# Mutating a nanobody against an HTH cro/C1-type domain-containing protein

Target sequence, possibly one domain of the full protein: MDWQKLLKEIYASGLTQKEMAKKLGVSQPWVNAVLQGRRGKKVSFDIGMAIKSLHETVKVKKIKQITYE

Starting binder, a 117-residue nanobody (VHH): QVQLQESGGGLVQAGGSLRLSCKASGITLSRYTTTWYRQAPGKERELVALITPSGRTFTVDSVKGRFTISRDNVQNTVYLEMNNLKPEDTAVYYCNAELIGTFEEYWGQGTQVTVSS

In silico complex, binder last:
Amino acid sequence: MDWQKLLKEIYASGLTQKEMAKKLGVSQPWVNAVLQGRRGKKVSFDIGMAIKSLHETVKVKKIKQITYE
Amino acid sequence: QVQLQESGGGLVQAGGSLRLSCKASGITLSRYTTTWYRQAPGKERELVALITPSGRTFTVDSVKGRFTISRDNVQNTVYLEMNNLKPEDTAVYYCNAELIGTFEEYWGQGTQVTVSS
Repeated sequence: MDWQKLLKEIYASGLTQKEMAKKLGVSQPWVNAVLQGRRGKKVSFDIGMAIKSLHETVKVKKIKQITYE
Repeated sequence: QVQLQESGGGLVQAGGSLRLSCKASGITLSRYTTTWYRQAPGKERELVALITPSGRTFTVDSVKGRFTISRDNVQNTVYLEMNNLKPEDTAVYYCNAELIGTFEEYWGQGTQVTVSS
């Protein structure tokens, strides 16, 4: 699982790194370190599930925007 | 057919500047997240900078303050302005365009940047 790519896509949806951290239950520096490529080759099960869940949420919202434009 | 064409690479002395261009055809980059990646020999490809459809940017710390990503919607081109170049910036630079929330992703062929000491 490429966690940097998933976080990149969540960031691109419009969330700030602070908002991402809050929703994922991690620190903002942790989010930044993964986006930077310094961390995130492995993540805990709970954090991984939170990333996948948030990513799916922003993916569904973006698809709905494309469909209704 | 969709194409991303990088240009602007070359050989430059340390401290010098280059501007990379990623010109798109077949898609409108203002609807995509455009990312510059780079890959040095024997190393993994790494994210350098990105720009979102709304114009928000992210730049990795190692190049922050030296590199600036921007988009010209009229020219359908994304730029990477690189200043104060260092030998460790030597790599092939790739342009990537992704429509978030889909499987739609495109890559350019890459442009070589070589920084001599």

The site on the target is mostly helical. It takes in the stretch from Gln4 to Gln17, including loop residues Gly14 and Leu15, a patch around Leu35, Gln36 and Arg38, and the helix near the C-terminus. In the starting complex, the nanobody's CDR2 lies along target Tyr11 and reaches Leu35 and Gln36, CDR1 meets Lys8 and Ala12, and CDR3 faces Lys5, Lys8 and Glu9. Framework residues also touch Lys8, Gln36, Arg38 and Lys41.

All structures and binding effects here come from prediction, with no laboratory measurement behind them. Residues are numbered sequentially along each chain, without an antibody numbering scheme. Mutations are always in the binder, and each variant is built on and compared with the baseline, the best design up to that point.

1. Phe58Pro would probably compromise binding severely. In the baseline, this CDR2 phenylalanine rests against target Tyr11, Leu35 and Gln36, whereas the variant has no reliable docked position. Proline offers much less nonpolar surface, restricts the backbone and lacks an amide hydrogen, and any of these could unsettle this part of the interface. Phe58 stays.

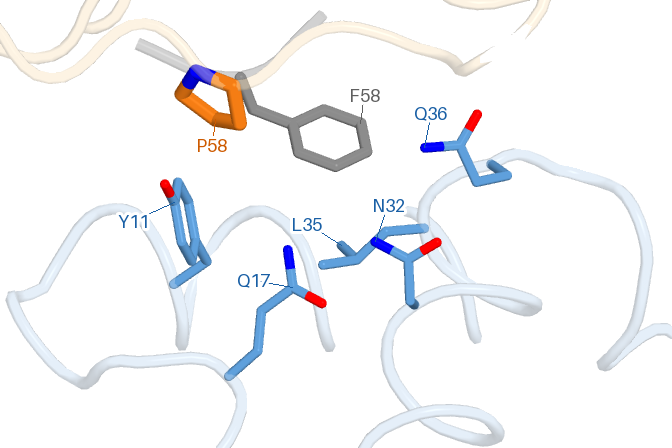
Phe58Pro overlaid on the baseline pose near target Tyr11, Leu35 and Gln36, with the old side chain in gray, the new one in orange and target residues in blue. Here and below, any dashes link polar atoms that lie close in one sampled model; the discussion ignores those that don't recur across predictions.

2. Predicted binding after Leu50Trp is much weaker. Leu50, in CDR2, fits against target Lys8 and Tyr11, and with tryptophan the complex cannot be placed with confidence. The new side chain is still largely nonpolar, so a likely explanation is that its fused rings are too bulky for the space. The mutation is dropped.

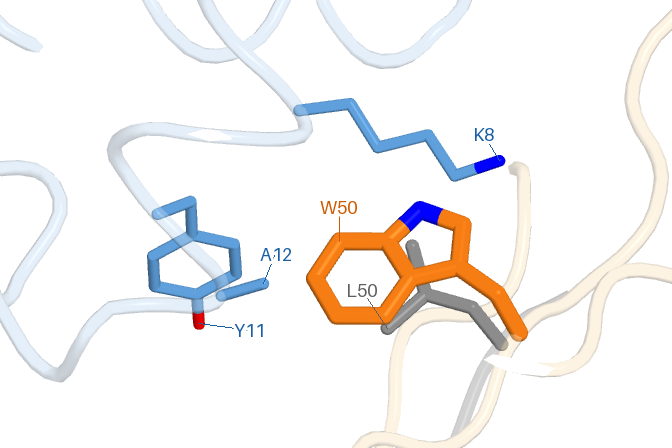
Leu50Trp beside target Lys8, Tyr11 and Ala12.

3. Arg31Asp/Ile100Ala is, by prediction, of little consequence for binding. CDR1 position 31 has no lasting contact with the target before or after the charge reversal. In CDR3, Ile100 lies against target Glu9 and Ala12, while alanine only grazes Lys62. The isoleucine's packing therefore seems dispensable, although the paired mutations could mask each other. The baseline is unchanged.

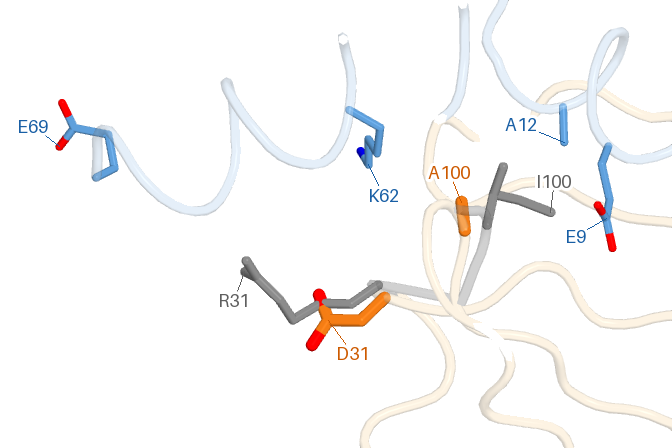
Arg31Asp/Ile100Ala with target Glu9, Ala12, Lys62 and Glu69.

4. The modeled complex suggests that Leu50Lys greatly loosens binding relative to the baseline. The leucine's fit against target Lys8 and Tyr11 gives way to an uncertain pose. Lysine would bring a positive charge next to Lys8 and into a spot that probably has limited access to water, both plausible costs. Leu50 is retained.

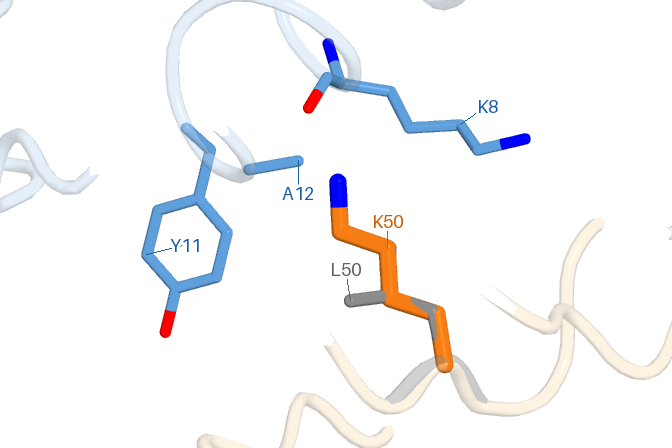
Leu50Lys superimposed on the baseline pose, with target Lys8, Tyr11 and Ala12.

5. The predicted consequence of Arg56Ser/Phe58Leu is sharply weakened binding. In CDR2, Arg56 hydrogen-bonds to the backbone of target Tyr11, Gly14 and Leu15 and lies over Tyr11 and Gly14, while Phe58 covers Tyr11, Leu35 and Gln36. The variant yields no dependable pose. Serine is too short to replace the arginine's reach and leucine gives up the flat ring, but their separate effects are unknown. Neither is kept.

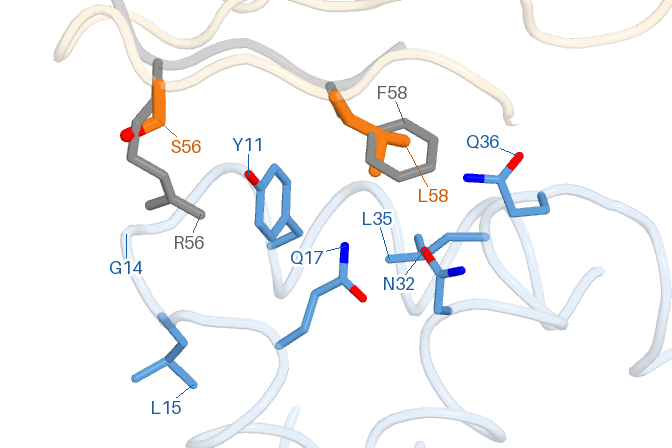
Arg56Ser/Phe58Leu near target Tyr11, Gly14, Leu15, Leu35 and Gln36.

6. The Leu50Glu variant shows greatly reduced binding in the model. A carboxylate might seem a natural partner for target Lys8, yet no credible complex replaces the one in which leucine touches Lys8 and Tyr11. With both charges faring badly, position 50 appears to need nonpolar contact with the tyrosine ring and the lysine's hydrocarbon stem. The baseline stands.

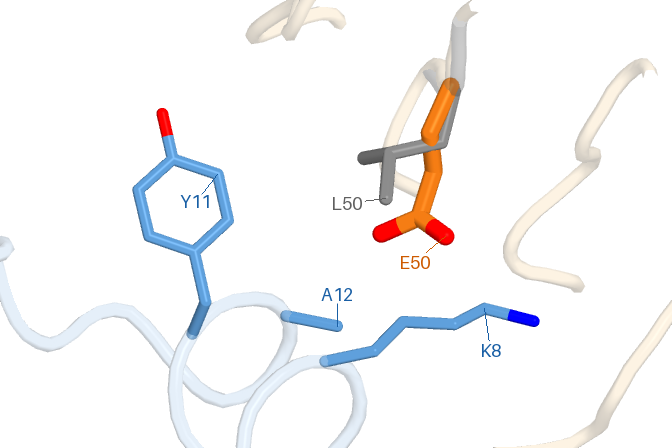
Leu50Glu placed on the baseline pose next to target Lys8, Tyr11 and Ala12.

7. Thr33Leu would probably improve binding. The CDR1 threonine packs only against target Ala12, whereas leucine keeps that contact and extends to Lys8. A longer nonpolar side chain plausibly covers more of this helix face, where the two residues sit one turn apart. Elsewhere, binder Arg56 gains a further hydrogen bond to target Tyr11, and binder Phe58 loses its contact with that tyrosine. This variant becomes the baseline.

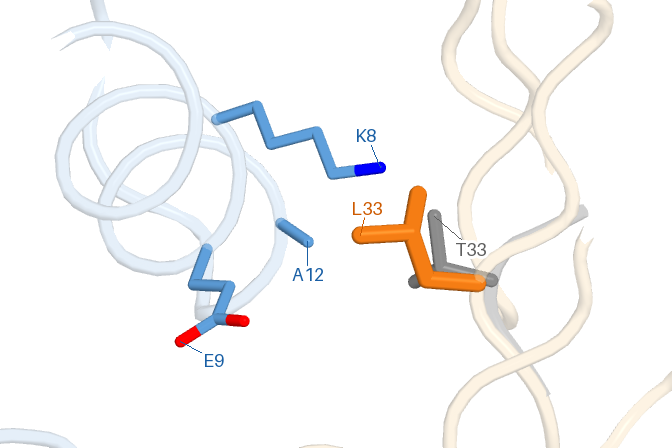
Thr33Leu against target Lys8, Glu9 and Ala12.

8. Binding after Phe58Gly is predicted to be far weaker. The ring, which now rests on target Leu35 and Gln36, is removed altogether, and the binder no longer docks convincingly. Glycine leaves that surface uncovered and makes the backbone more flexible. Together with the proline result, this suggests that position 58 needs a substantial side chain. Phe58 is retained.

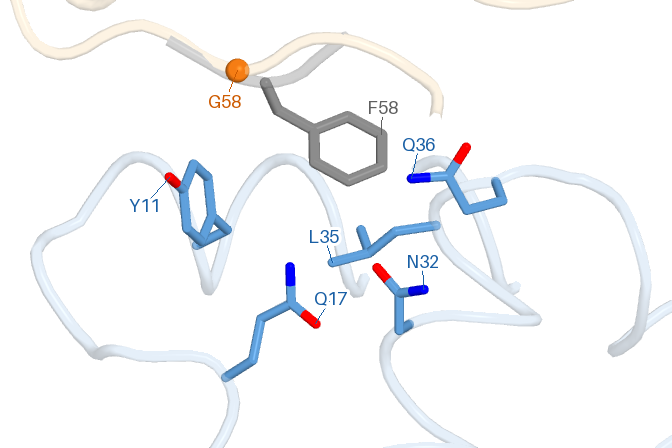
Phe58Gly near target Tyr11, Asn32, Leu35 and Gln36.

9. In the model, Leu50Phe/Phe58Met makes little difference to binding. Phe50 meets target Lys8 and Tyr11 just as leucine does, and Met58 holds on to Leu35 but not Gln36. Binder Leu33 picks up a contact with target Glu9 and Arg56 a hydrogen bond to the Gly14 backbone, while binder Asp61 loses a hydrogen bond to Gln36. Both positions seem able to take another hydrophobic residue of moderate size, at least in this combination. The baseline remains the Thr33Leu design.

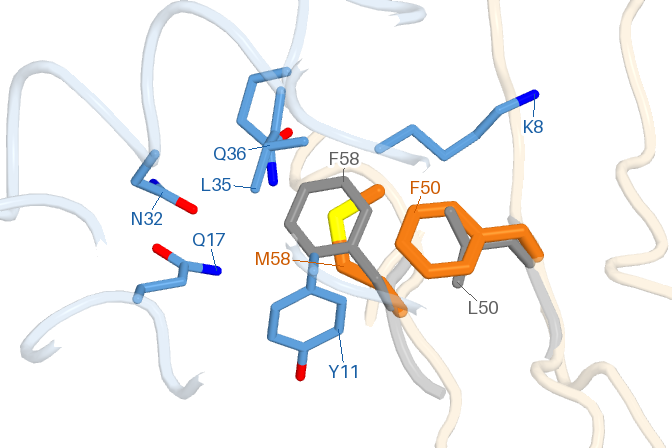
Leu50Phe/Phe58Met with target Lys8, Tyr11, Leu35 and Gln36.

10. The modeled complex suggests that Gly101Asp leaves binding about where it is. This CDR3 glycine only brushes target Lys59, Lys62 and Ile63, and aspartate settles against Lys62. Despite the opposite charges, no salt bridge appears, and the added contact may simply be too exposed to matter. The mutation is not carried forward.

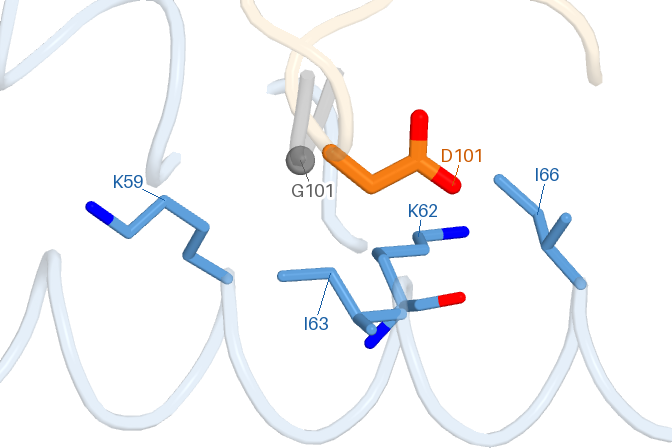
Gly101Asp facing target Lys59, Lys62, Ile63 and Ile66.

11. The expected consequence of Ile100Asn is preserved binding. Isoleucine touches target Glu9 and Ala12. Asparagine stays against Glu9 and hydrogen-bonds to its backbone, but leaves Ala12. The polar contact may offset the lost packing or, as the alanine variant suggests, this position may contribute little either way. Ile100 stays.

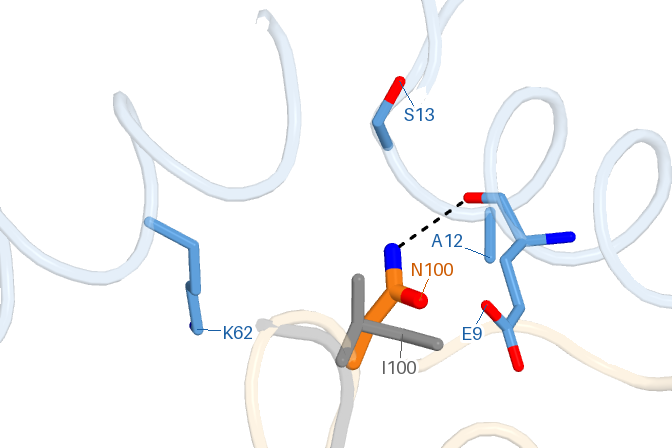
Ile100Asn near target Glu9, Ala12, Ser13 and Lys62.

12. The Asn96Gln variant shows improved binding in the prediction. Asn96, at the base of CDR3, scarcely reaches target Lys8, while glutamine forms a hydrogen bond with it. One extra methylene apparently brings the same amide group within range. That lysine already has polar partners in binder Thr35, Tyr37 and Glu98, and Gln96 joins them. The baseline now carries Thr33Leu/Asn96Gln.

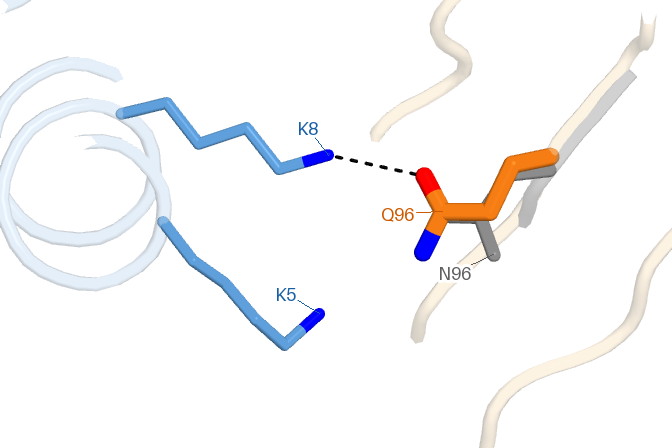
Asn96Gln with target Lys5 and Lys8.

13. Glu98Leu would probably compromise binding. In the baseline, this CDR3 glutamate forms salt bridges with target Lys5 and Lys8, although it also sits close to the like-charged Glu9. Leucine removes that repulsion and still touches Glu9, but the salt bridges go, as does the contact of binder Ile100 with Glu9. Attraction to the lysines seems to outweigh the cost of the neighboring acid. Glu98 is retained.

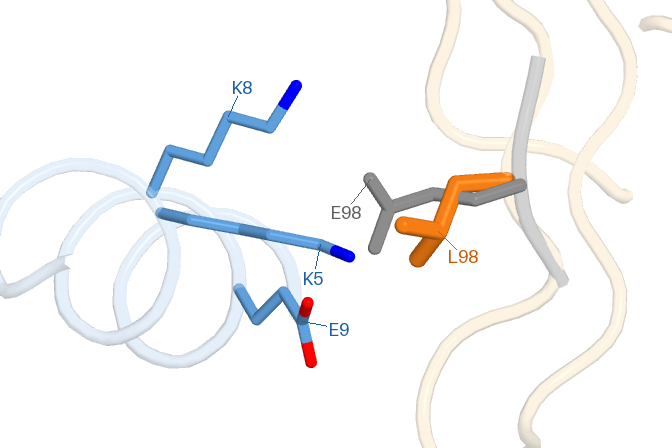
Glu98Leu beside target Lys5, Lys8 and Glu9.

14. Predicted binding after Ser54Asp/Gly101Ser is stronger. CDR2 position 54 has no persistent target contact as either residue. Ser101, like the glycine, only skims target Lys59, Lys62 and Ile63, and now Ile66 as well. The clearer change is at binder Phe103, which comes to rest against target His55 and Lys59. A shift in CDR3 could account for the gain, as could added negative charge near a lysine-rich target, but neither mutation can be credited individually. Both enter the baseline.

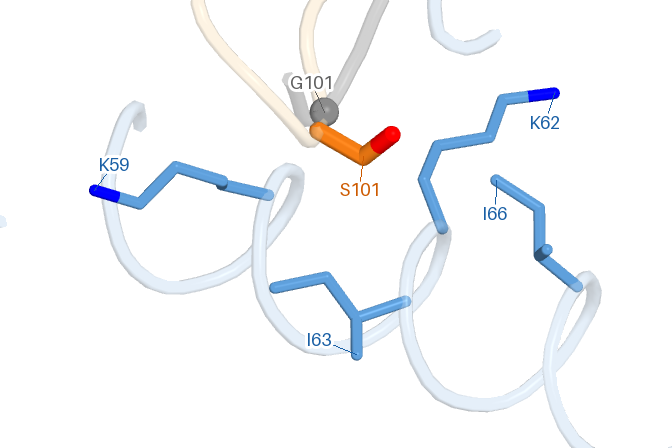
Gly101Ser with target Lys59, Lys62, Ile63 and Ile66.

15. Arg56Val/Ile100Val is a predicted loss for binding. Valine at 56 still touches target Tyr11, but gives up the arginine's contact with Gly14 and its hydrogen bonds to the Tyr11 and Leu15 backbone. Ile100, which in this baseline lies against Glu9 and Lys62, becomes a valine that just grazes Ala12. Binder Thr52 also loses contact with Tyr11. Since position 100 tolerates other substitutions, the missing arginine is the likelier cause, though it is not tested alone. Neither mutation is kept.

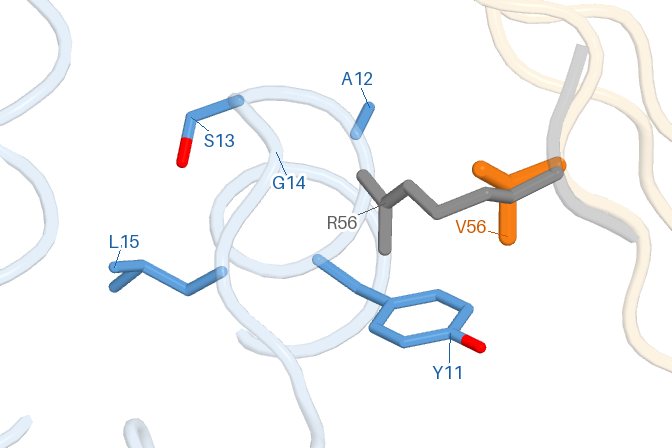
Arg56Val near target Tyr11, Ala12, Gly14 and Leu15.

16. The modeled complex suggests that Arg56Leu/Phe58Tyr loosens binding drastically. The baseline has Arg56 bonded to the backbone of target Tyr11 and Leu15, and Phe58 against Leu35 and Gln36, while the variant has no trustworthy pose. Leucine cannot donate those hydrogen bonds, and tyrosine adds a hydroxyl that may fit poorly by Leu35. The failure cannot be assigned to either one, and the baseline stands.

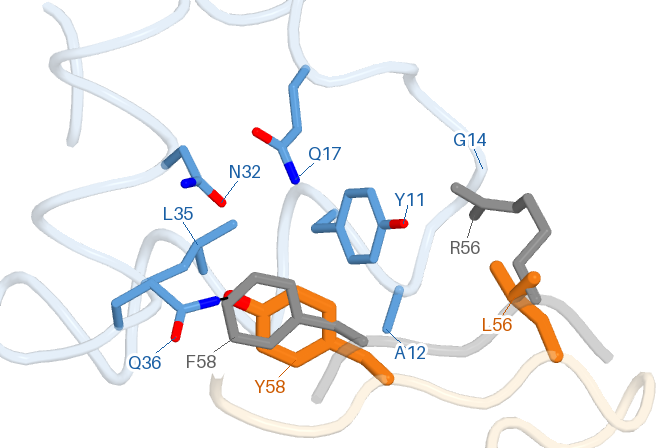
Arg56Leu/Phe58Tyr with target Tyr11, Gly14, Leu35 and Gln36.

17. The computed consequence of Ile100Met is essentially preserved binding. Methionine trades the isoleucine's contacts with target Glu9 and Lys62 for one with Ala12, and binder Glu105 gains packing against target Lys5. This again looks like a permissive spot, where different side chains find comparable contacts. Ile100 stays.

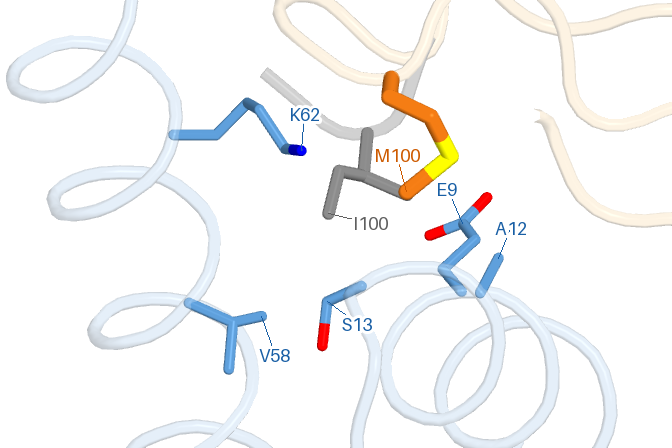
Ile100Met near target Glu9, Ala12, Ser13 and Lys62.

The best design overall is variant 14, which carries Thr33Leu/Ser54Asp/Asn96Gln/Gly101Ser. Its interface is modeled with confidence, and its predicted binding is far better than that of the starting nanobody.

Final sequence: QVQLQESGGGLVQAGGSLRLSCKASGITLSRYLTTWYRQAPGKERELVALITPDGRTFTVDSVKGRFTISRDNVQNTVYLEMNNLKPEDTAVYYCQAELISTFEEYWGQGTQVTVSS

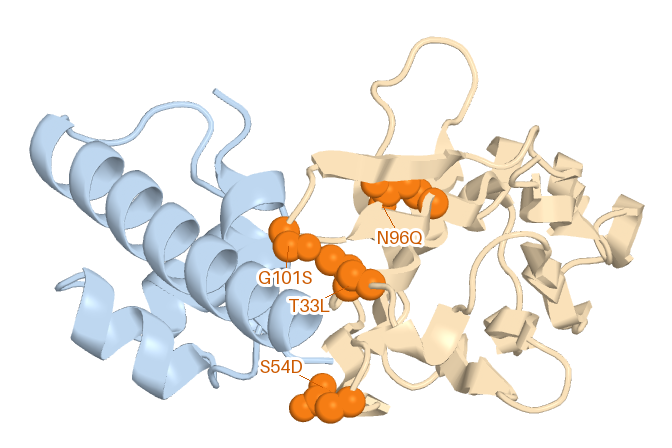
The whole final complex, with the target in pale blue, the binder in pale orange and the side chains that differ from the start as orange spheres.

The predictions favor a binder that surrounds target Lys8 with both polar and nonpolar partners. Binder Thr35, Tyr37 and Gln96 supply hydrogen bonds, and an acidic residue at 98 pairs with Lys8 and Lys5. Leucine at 33 covers Lys8, Glu9 and Ala12, and a medium-sized hydrophobic residue at 50 lies against Lys8 and Tyr11.

Farther along the site, they favor arginine at binder position 56, which reaches the target backbone at Tyr11 and Leu15, and a sizable nonpolar side chain at 58 against Leu35. Phenylalanine serves there, and methionine is tolerated alongside Phe50. Binder Asp61 contacts target Gln36 and Arg38 in both the starting and final models, though its importance is untested. Asp54 and Ser101 are favored as a pair, accompanied by Phe103 packing against target His55 and Lys59, while position 100 accepts varied chemistry.

The changes to avoid, by these predictions, are a charge or tryptophan at 50, glycine or proline at 58, and a nonpolar replacement for Glu98. Replacing Arg56 also looks risky, since every variant lacking it fares worse, though always in company with a second mutation.